# Reshaping a nanobody against an acyl carrier protein

The target, an acyl carrier protein from Flavobacteriaceae: METEERYQKLKEIIKIYLPEDVSILEVTNESHFINELNINSANLVDIVLDVEDAFDITLENEDMDQMLTVNDALQIIQNKLDAK

The starting binder, a 126-residue nanobody: DVQLVESGGGLVQAGGSLRLSCAASGFTFSDYEMYWGRQAPGKGREWVSGISPDGSDTAYASSVKGRFTISRDNAKNTLYLQMNNLKPEDTALYYCVKFGLVPYGDTGLLKMSLYWGQGTQVTVSS

This is the structural model for those sequences.
């Protein structure tokens, strides 16, 4: 899967769960899911599951240690896809 | 270390009931939201139900609302799922899930903490 396709798919998932006061246009590769985008914990569970479904991958707890930013998520997704 | 051990699954006829249990250890159970998830063979994992740390607030996926009841006993470090009026589409491996935000070292940042148990099989025959 190409980098642009991964990025677009991830942004579409994130857009669903952004707080009303955060625009998808404000999201960058360096954006922190929790610490900057203010996505609540219940919606984070939904994001994790939506990502698993969209990319047909499984996210584990050790992945959470590395998943602070959008770019971190893109890298983890790529690593999971490469391991298929 | 976090451990989540599910039990109570089995084979049941449609319309029947089961009660699942999850024994939790390795963390302060009463501090965390807890969830049940499930996975049918060859499909992705999905959310089923969630419960607040003190048990006062619960949520359910639309497919199970009115049939399933989540509860917890913080004195016993145990999470429960009462499943009534079971349907064949409820057939899945059911997981106890710890999910929450925890400190990321001394950075002042938070990270996600996600643990799934091994699962207990529920099979609903028509």
């Amino acid at each position: 899967m190409e980098t642009e396709e991964r990025y677009q798919k991830l942004k579409e998932i994130i857009k669903i769960y952004l707080p009303e006061d955060v625009s998808i246009l404000e999201v960058t590769n360096e954006s922190h899911f929790i610490n900057e985008l203010n996505i609540n914990s219940a919606n984070l569970v939904d994001i994790v599951l939506d990502v698993e479904d969209a990319f047909d991958i499984t996210l584990e707890n050790e992945d959470m240690d590395q998943m602070l930013t959008v770019n971190d998520a893109l890298q983890i997704i790529q690593n999971k896809l490469d391991a298929k | 270390d976090v451990q989540l051990v599910e039990s109570g699954g089995g084979l049941v006829q449609a319309g029947g009931s089961l009660r699942l249990s999850c024994a939790a250890s390795g963390f302060t159970f009463s501090d965390y939201e807890m969830y049940w998830g499930r996975q049918a063979p060859g499909k992705g994992r999905e959310w089923v139900s969630g419960i607040s740390p003190d048990g006062s607030d619960t949520a359910y996926a639309s497919s199970v609302k009115g049939r399933f009841t989540i509860s917890r006993d913080n004195a016993k470090n145990t999470l429960y799922l009462q499943m009534n009026n079971l349907k064949p589409e409820d057939t899945a491996l059911y997981y106890c899930v710890k999910f929450g935000l925890v400190p990321y070292g001394d950075t002042g940042l938070l990270k996600m903490s996600l643990y799934w148990g091994q699962g207990t099989q529920v099979t609903v025959s028509s």

The site spans helices and loops of the target. Its hydrophobic residues include Ile34, Leu44, Val45, Val48, Leu49, Met64, Met67 and Leu68, alongside polar Asn35, Ser41 and Asn61 and acidic Glu52 and Asp65. The nanobody meets it mostly through its CDR3 loop, with help from CDR1 and the framework.

Every structure and binding effect described here is computed, not measured. All mutations are in the binder, and numbering runs sequentially along each chain rather than by an antibody scheme.

## Round 1

Is tyrosine 104 to leucine, with leucine 109 to lysine, an improvement or a regression over the starting design?

A predicted regression. In the starting binder, Tyr104 hydrogen-bonds to the backbone of target Asp65 and rests on Leu68, while binder Leu109 lies against target Asn35. Leucine cannot make that hydrogen bond, which may matter, but the variant has no reliable placement to inspect. The starting design stays.

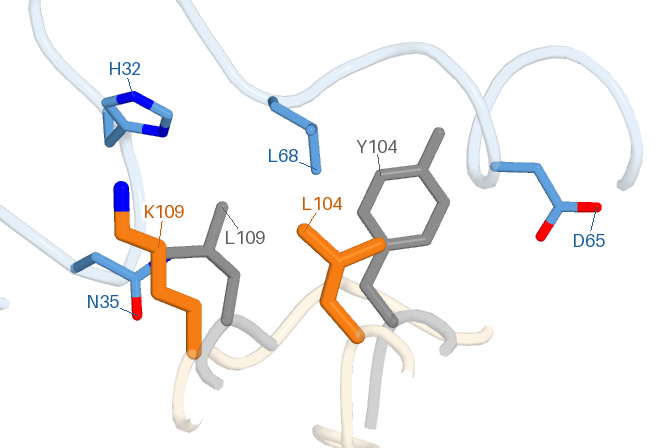
Leucine 109 to lysine and tyrosine 104 to leucine, with old side chains gray, new ones orange, and target His32, Asn35, Asp65 and Leu68 blue. Dashes in these pictures mark polar contacts in a single prediction; some don't hold up in repeat predictions, and the text doesn't count them.

## Round 2

What is the expected effect of leucine 101 to isoleucine and leucine 109 to tyrosine?

They are expected to enhance binding, and both are carried forward. Ile101 keeps its contacts with target Ile34 and Ser41 and adds Leu44. Tyr109 still covers target Asn35 and now reaches His32, plausibly because a ring offers a broader face.

Nearby, binder Gly108 gains a backbone hydrogen bond to target Asn35, and binder Leu110 settles against the same residue. Binder Met112 trades target Met64 for Val48. Either mutation could account for the gain.

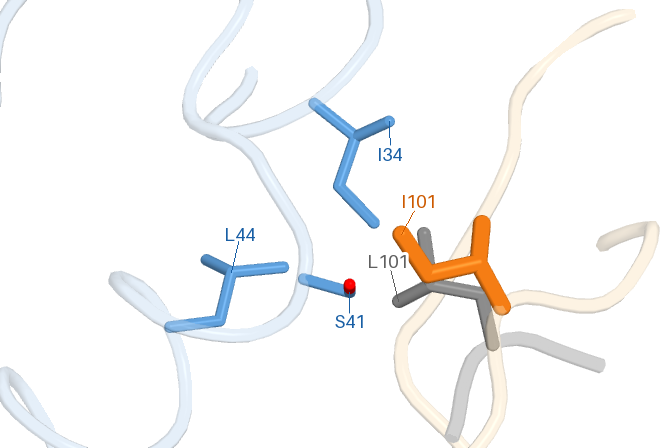
Leucine 101 to isoleucine beside target Ile34, Ser41 and Leu44.

## Round 3

Would glutamate 33 to asparagine and tyrosine 109 to asparagine hurt the binder's grip?

Yes, predicted binding weakens greatly, and neither is kept. Binder Glu33, in CDR1, hydrogen-bonds to target Ser41, and binder Tyr109 covers target His32 and Asn35. Asparagine is shorter than either and may fall short of these partners, though the variant's position on the target is uncertain.

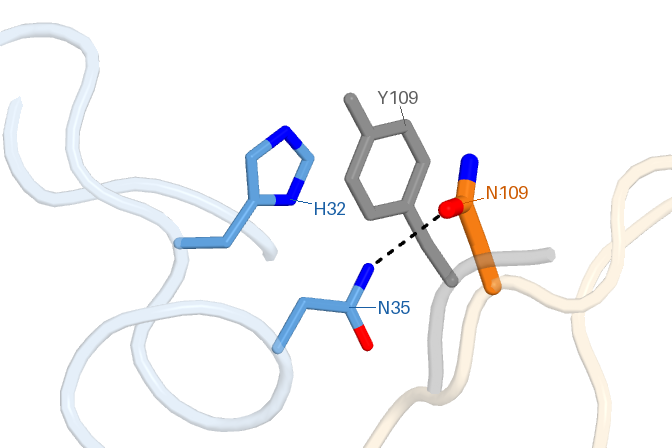
Tyrosine 109 to asparagine beside target His32 and Asn35.

## Round 4

With leucine 114 to asparagine and tyrosine 115 to serine, does the binder retain less affinity than the best design so far?

Yes, far less is predicted, so the pair is dropped. At the end of CDR3, Leu114 sits against target Val48 and Met64, and Tyr115 against target Asn61. No dependable bound structure emerges. Small polar side chains probably cover this partly greasy surface poorly.

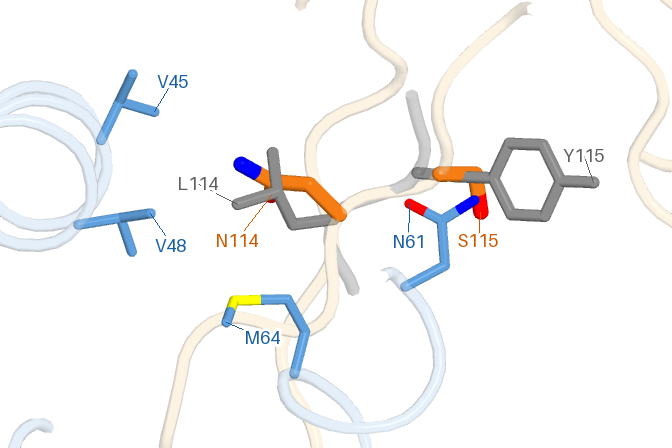
Leucine 114 to asparagine and tyrosine 115 to serine, overlaid on the earlier design's pose, near target Val45, Val48, Asn61 and Met64.

## Round 5

Suppose tyrosine 109 to phenylalanine and leucine 114 to valine are present. Does this become a poorer binder?

Yes, a much poorer one by prediction, and both are discarded. Phenylalanine removes the hydroxyl from the ring beside target His32 and Asn35, while valine shortens the side chain that reaches target Val48 and Met64. Conservative mutations can evidently be costly, but without a trustworthy complex the cause stays open.

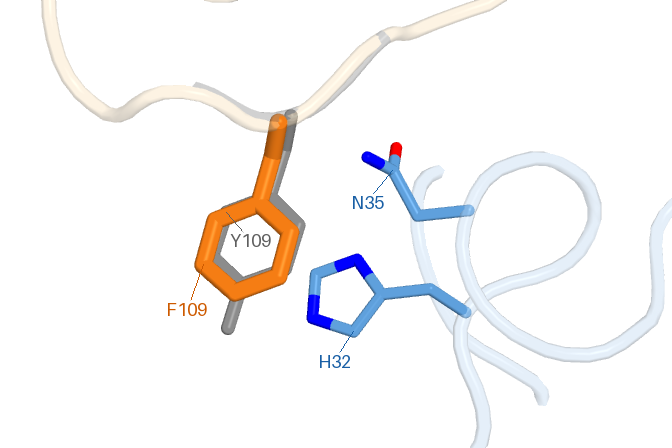
Tyrosine 109 to phenylalanine beside target His32 and Asn35.

## Round 6

Do serine 56 to threonine and tyrosine 115 to phenylalanine affect binding?

They seem to: computed binding improves, and both join the best design so far. Position 56, in CDR2, has no lasting contact with the target before or after. Phe115 leans on target Asn61 just as tyrosine does, so the hydroxyl looks dispensable. The contacts do not explain the gain.

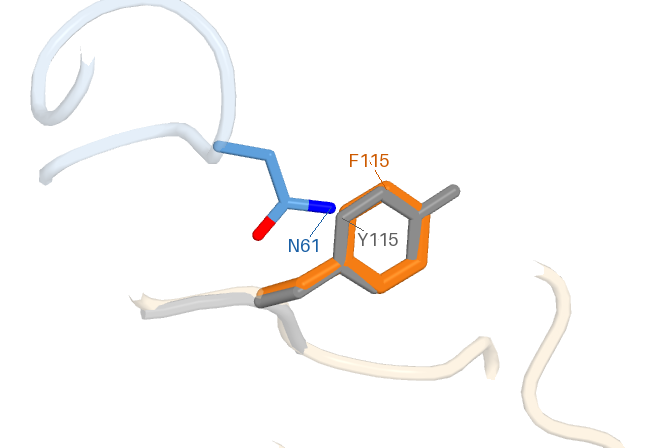
Tyrosine 115 to phenylalanine beside target Asn61.

## Round 7

Is tyrosine 104 to tryptophan, with tyrosine 109 to asparagine, a step forward or back?

A step back in predicted binding, so both tyrosines stay. Trp104 keeps the contact with target Leu68, but Asn109 only grazes target His32 and Asn35. Binder Ile101 also loses target Ser41 and Leu44, and binder Leu110 stops packing against target Asn35. The ring at 109 may help seat this stretch of CDR3, although the bulkier tryptophan could also disturb it.

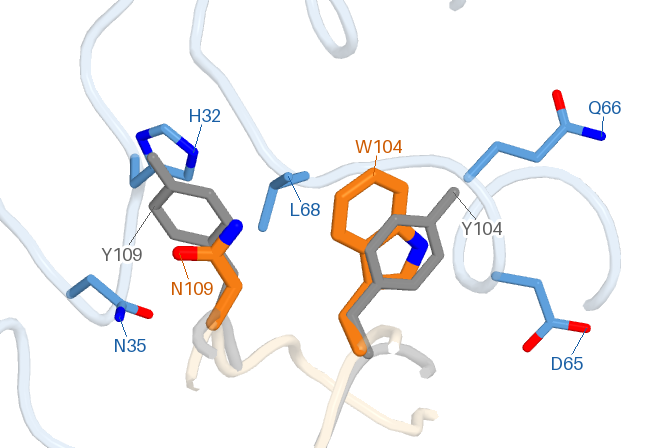
Tyrosine 104 to tryptophan and tyrosine 109 to asparagine near target His32, Asn35, Asp65 and Leu68.

## Round 8

What should tyrosine 104 to phenylalanine and phenylalanine 115 to asparagine do to binding?

They are expected to diminish it, and are left behind. Phe104 still touches target Leu68, and Asn115 still touches target Asn61. In the binder's framework, Trp47 gives up its packing and hydrogen bond with target Val45 for a hydrogen bond to Asp46. Losing the ring at 115 or the hydroxyl at 104 may be responsible, but the contacts do not say which.

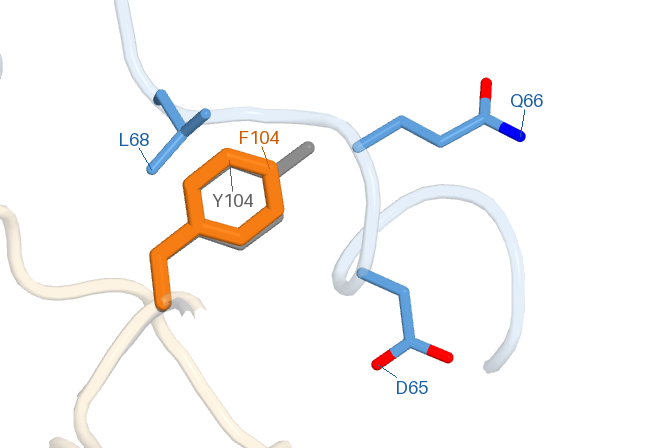
Tyrosine 104 to phenylalanine near target Asp65, Gln66 and Leu68.

## Round 9

Would phenylalanine 99 to glutamine and methionine 112 to tryptophan loosen the binder's hold?

Yes, modelled binding falls sharply, and neither is adopted. Phe99 lies on target Ser41, Leu44 and Val45, whereas Gln99 hydrogen-bonds to the backbone of target Ser41, Ala42 and Val45 and touches Ala42 and Leu44. Met112 meets target Leu44 and Val48, whereas Trp112 spreads across target Phe33, Ile34, Ile39, Leu44, Met64 and Met67.

Meanwhile, binder Glu33 loses its hydrogen bond to target Ser41, and binder Trp47 loses its hold on target Val45. New contacts need not mean a better fit: burying a polar amide or accommodating a large ring may cost more than it returns.

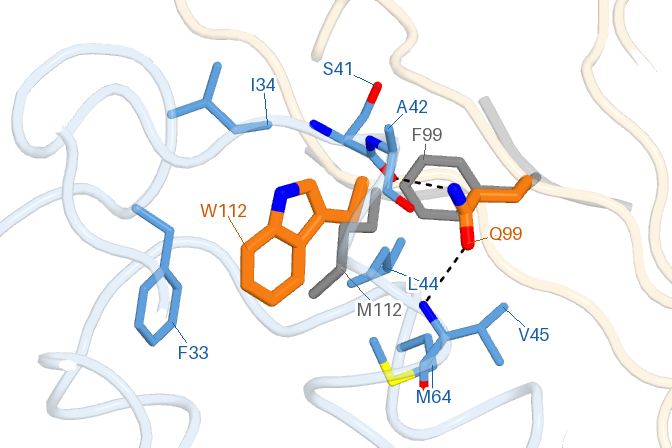
Methionine 112 to tryptophan and phenylalanine 99 to glutamine among target Phe33, Ile34, Ser41, Ala42, Leu44, Val45 and Met64.

## Round 10

Do leucine 110 to tyrosine and phenylalanine 115 to tyrosine leave less affinity than the best design so far has?

Yes, predicted affinity is lower, so the design is unchanged. Tyr110 keeps leucine's contact with target Ile34 and its backbone hydrogen bond to Asn35, but no longer packs against Asn35. Tyr115 adds a hydrogen bond to target Asn61, which is not enough to bring the pair out ahead.

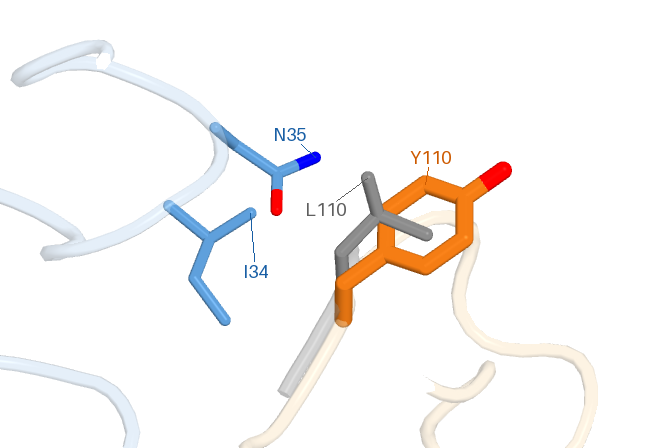
Leucine 110 to tyrosine beside target Ile34 and Asn35.

## Round 11

If the nanobody carries phenylalanine 99 to lysine and tyrosine 104 to histidine, is it a poorer binder?

Yes, it is predicted to be far poorer, and both are set aside. Phe99 covers target Ser41, Leu44 and Val45, and Tyr104 covers target Leu68. The variant cannot be placed with confidence, but burying lysine's charge against hydrophobic side chains is a likely penalty.

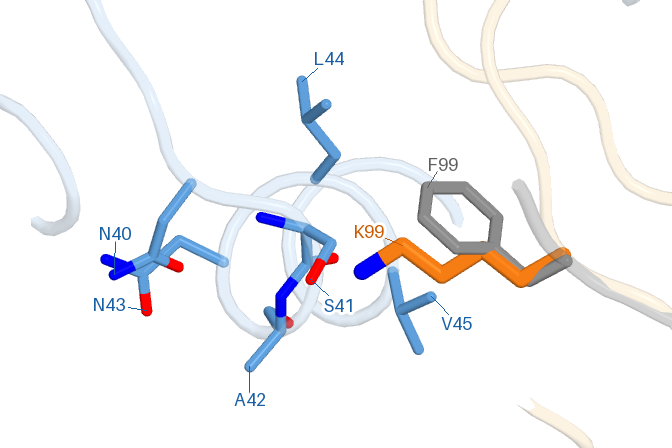
Phenylalanine 99 to lysine, overlaid on the earlier design's pose, near target Ser41, Ala42, Leu44 and Val45.

## Round 12

Do phenylalanine 29 to serine and phenylalanine 99 to methionine make a difference?

They appear to: predicted binding improves greatly, and both are carried forward. Position 29, in CDR1, makes no consistent target contact in either form. Met99 meets target Ser41, Leu44 and Val45, as phenylalanine does. Binder Trp47 actually loses target Val45, and binder Ile101 loses target Leu44, so the contacts alone do not explain the result. Flexible methionine may fit the helix better than a rigid ring, but an indirect effect of Ser29 is also possible.

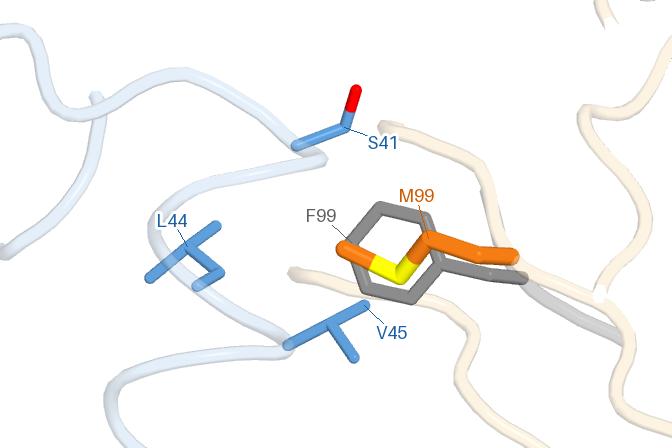
Phenylalanine 99 to methionine against target Ser41, Leu44 and Val45.

## Round 13

Is lysine 111 to arginine, with leucine 114 to alanine, an improvement or a regression?

A large predicted regression, and neither is retained. Lys111 forms a salt bridge with target Asp65, and Leu114 covers target Val48 and Met64. Arginine preserves the charge, whereas alanine removes most of a hydrophobic side chain. That makes position 114 the likelier cause, though the mutations are not separated and the bound arrangement is unresolved.

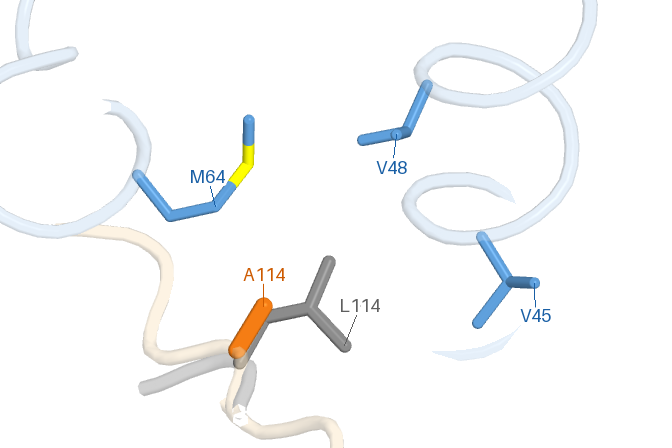
Leucine 114 to alanine near target Val45, Val48 and Met64.

## Round 14

What effect is expected from methionine 99 to phenylalanine and phenylalanine 115 to tyrosine?

Binding is expected to diminish greatly, so Met99 and Phe115 stay. Both positions keep their target partners: Ser41, Leu44 and Val45 for 99, and Asn61 for 115. Binder Ile101 regains target Leu44, but binder Met112 loses target Leu44 and Met67. Since Ser29 is still present, the drop suggests that Met99 contributes to the gain in round 12, although the mutation at 115 clouds the comparison.

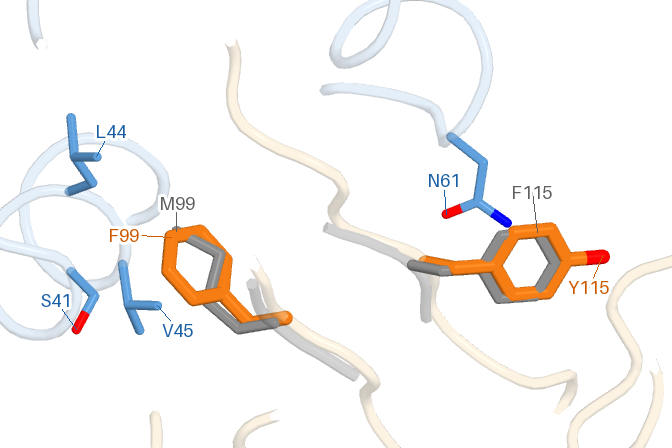
Methionine 99 to phenylalanine and phenylalanine 115 to tyrosine with target Ser41, Leu44, Val45 and Asn61.

## Round 15

Would tyrosine 109 to phenylalanine and lysine 111 to tyrosine hurt the grip on the target?

Yes, the predicted grip is much weaker, and the pair is dropped. Tyrosine cannot replace lysine's salt bridge to target Asp65, and the ring beside target His32 and Asn35 again loses its hydroxyl. Either loss could matter, and there is no reliable structure to distinguish them.

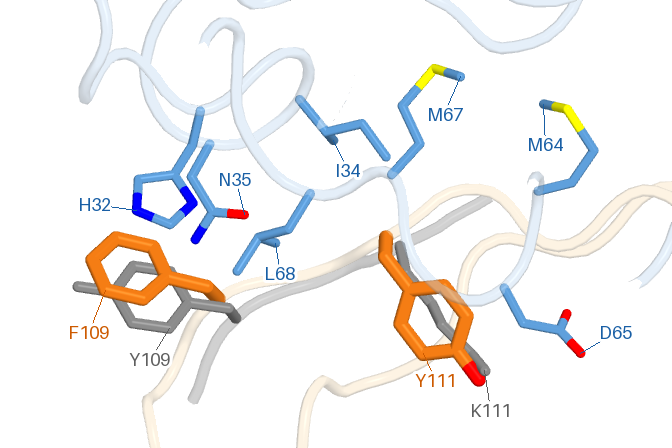
Lysine 111 to tyrosine and tyrosine 109 to phenylalanine near target His32, Asn35, Met64 and Asp65.

## Round 16

Does the binder retain less affinity with leucine 110 to threonine and methionine 112 to isoleucine?

Yes, its computed affinity is far lower, and neither is kept. Leu110 lies against target Ile34 and Asn35, while Met112 reaches among target Leu44, Val48, Met64 and Met67. Both replacements are shorter and branch next to the backbone, so they may fill these spaces poorly. The variant finds no convincing position on the target.

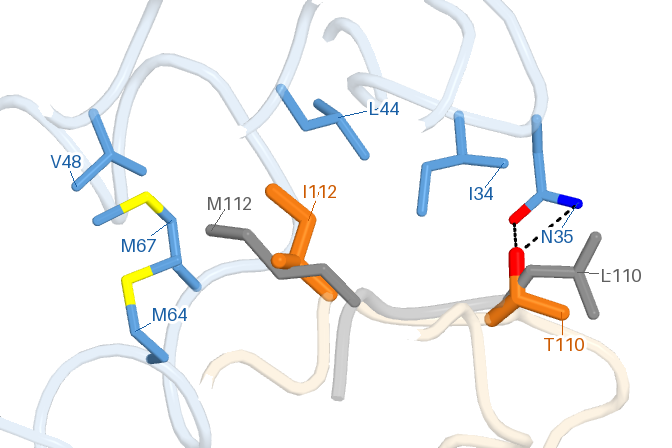
Methionine 112 to isoleucine and leucine 110 to threonine among target Ile34, Asn35, Leu44, Val48, Met64 and Met67.

## Round 17

Suppose the mutations are tyrosine 109 to aspartate and leucine 110 to arginine. Is the result a poorer binder?

Yes, a poorer one as modelled, so the design stands. Asp109 touches and hydrogen-bonds to target Asn35 but loses His32. Arg110 keeps the backbone hydrogen bond to target Asn35 while losing the packing against Ile34 and Asn35. Binder Trp116 gains target Met64, but the lost packing probably outweighs these additions.

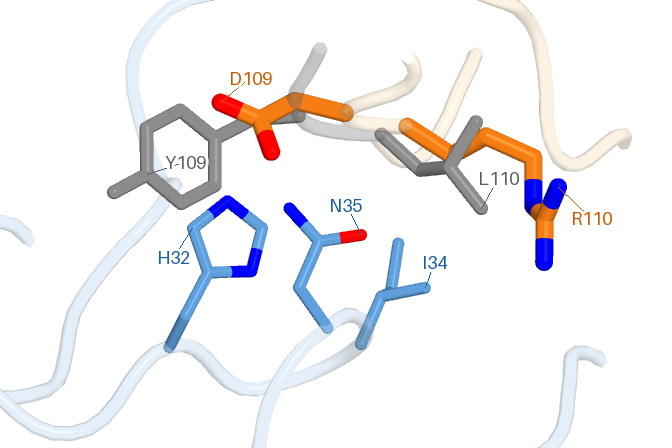
Leucine 110 to arginine and tyrosine 109 to aspartate beside target His32, Ile34 and Asn35.

## The resulting design

The best design overall comes from round 12 and is predicted to bind far better than the start, with a confidently modelled interface. It carries phenylalanine 29 to serine, serine 56 to threonine, phenylalanine 99 to methionine, leucine 101 to isoleucine, leucine 109 to tyrosine and tyrosine 115 to phenylalanine.

Its sequence: DVQLVESGGGLVQAGGSLRLSCAASGFTSSDYEMYWGRQAPGKGREWVSGISPDGTDTAYASSVKGRFTISRDNAKNTLYLQMNNLKPEDTALYYCVKMGIVPYGDTGYLKMSLFWGQGTQVTVSS

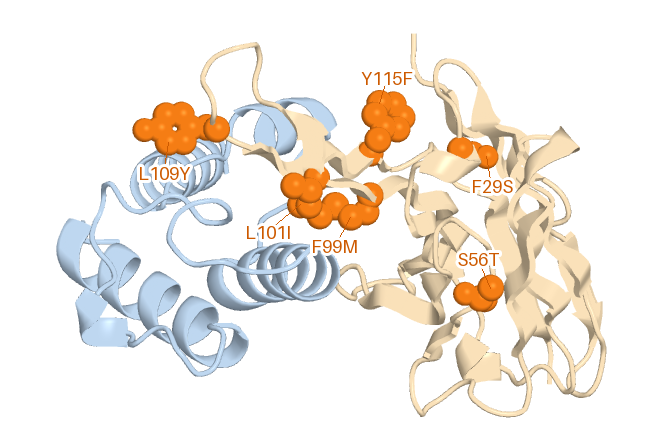
The final complex, with the target pale blue, the binder pale orange and side chains that differ from the start as orange spheres.

## What does this target want from a binder?

The predictions favor a CDR3 with hydrophobic, nonaromatic side chains at its center. Binder Met99 covers target Ser41, Leu44 and Val45. Binder Met112 reaches target Leu44, Val48, Met64 and Met67, with binder Leu114 beside it, and binder Ile101 and Leu110 meet target Ile34.

Around that center they favor rings: Tyr109 on target His32 and Asn35, Tyr104 on target Leu68, and Phe115 on target Asn61. The favored design also keeps salt bridges from binder Lys111 and Arg45 to target Asp65 and Glu52, respectively, and a hydrogen bond from binder Glu33 to target Ser41. Binder Tyr35 covers target Val45, and binder Trp47 and Trp116 cover target Leu49.

Because the mutations come in pairs, each single preference is an inference. The predictions argue against polar or charged residues at 99, smaller ones at 114, and replacing Tyr104, Tyr109, Leu110, Lys111 or Met112. They also give little reason to chase new hydrogen bonds at the expense of existing packing.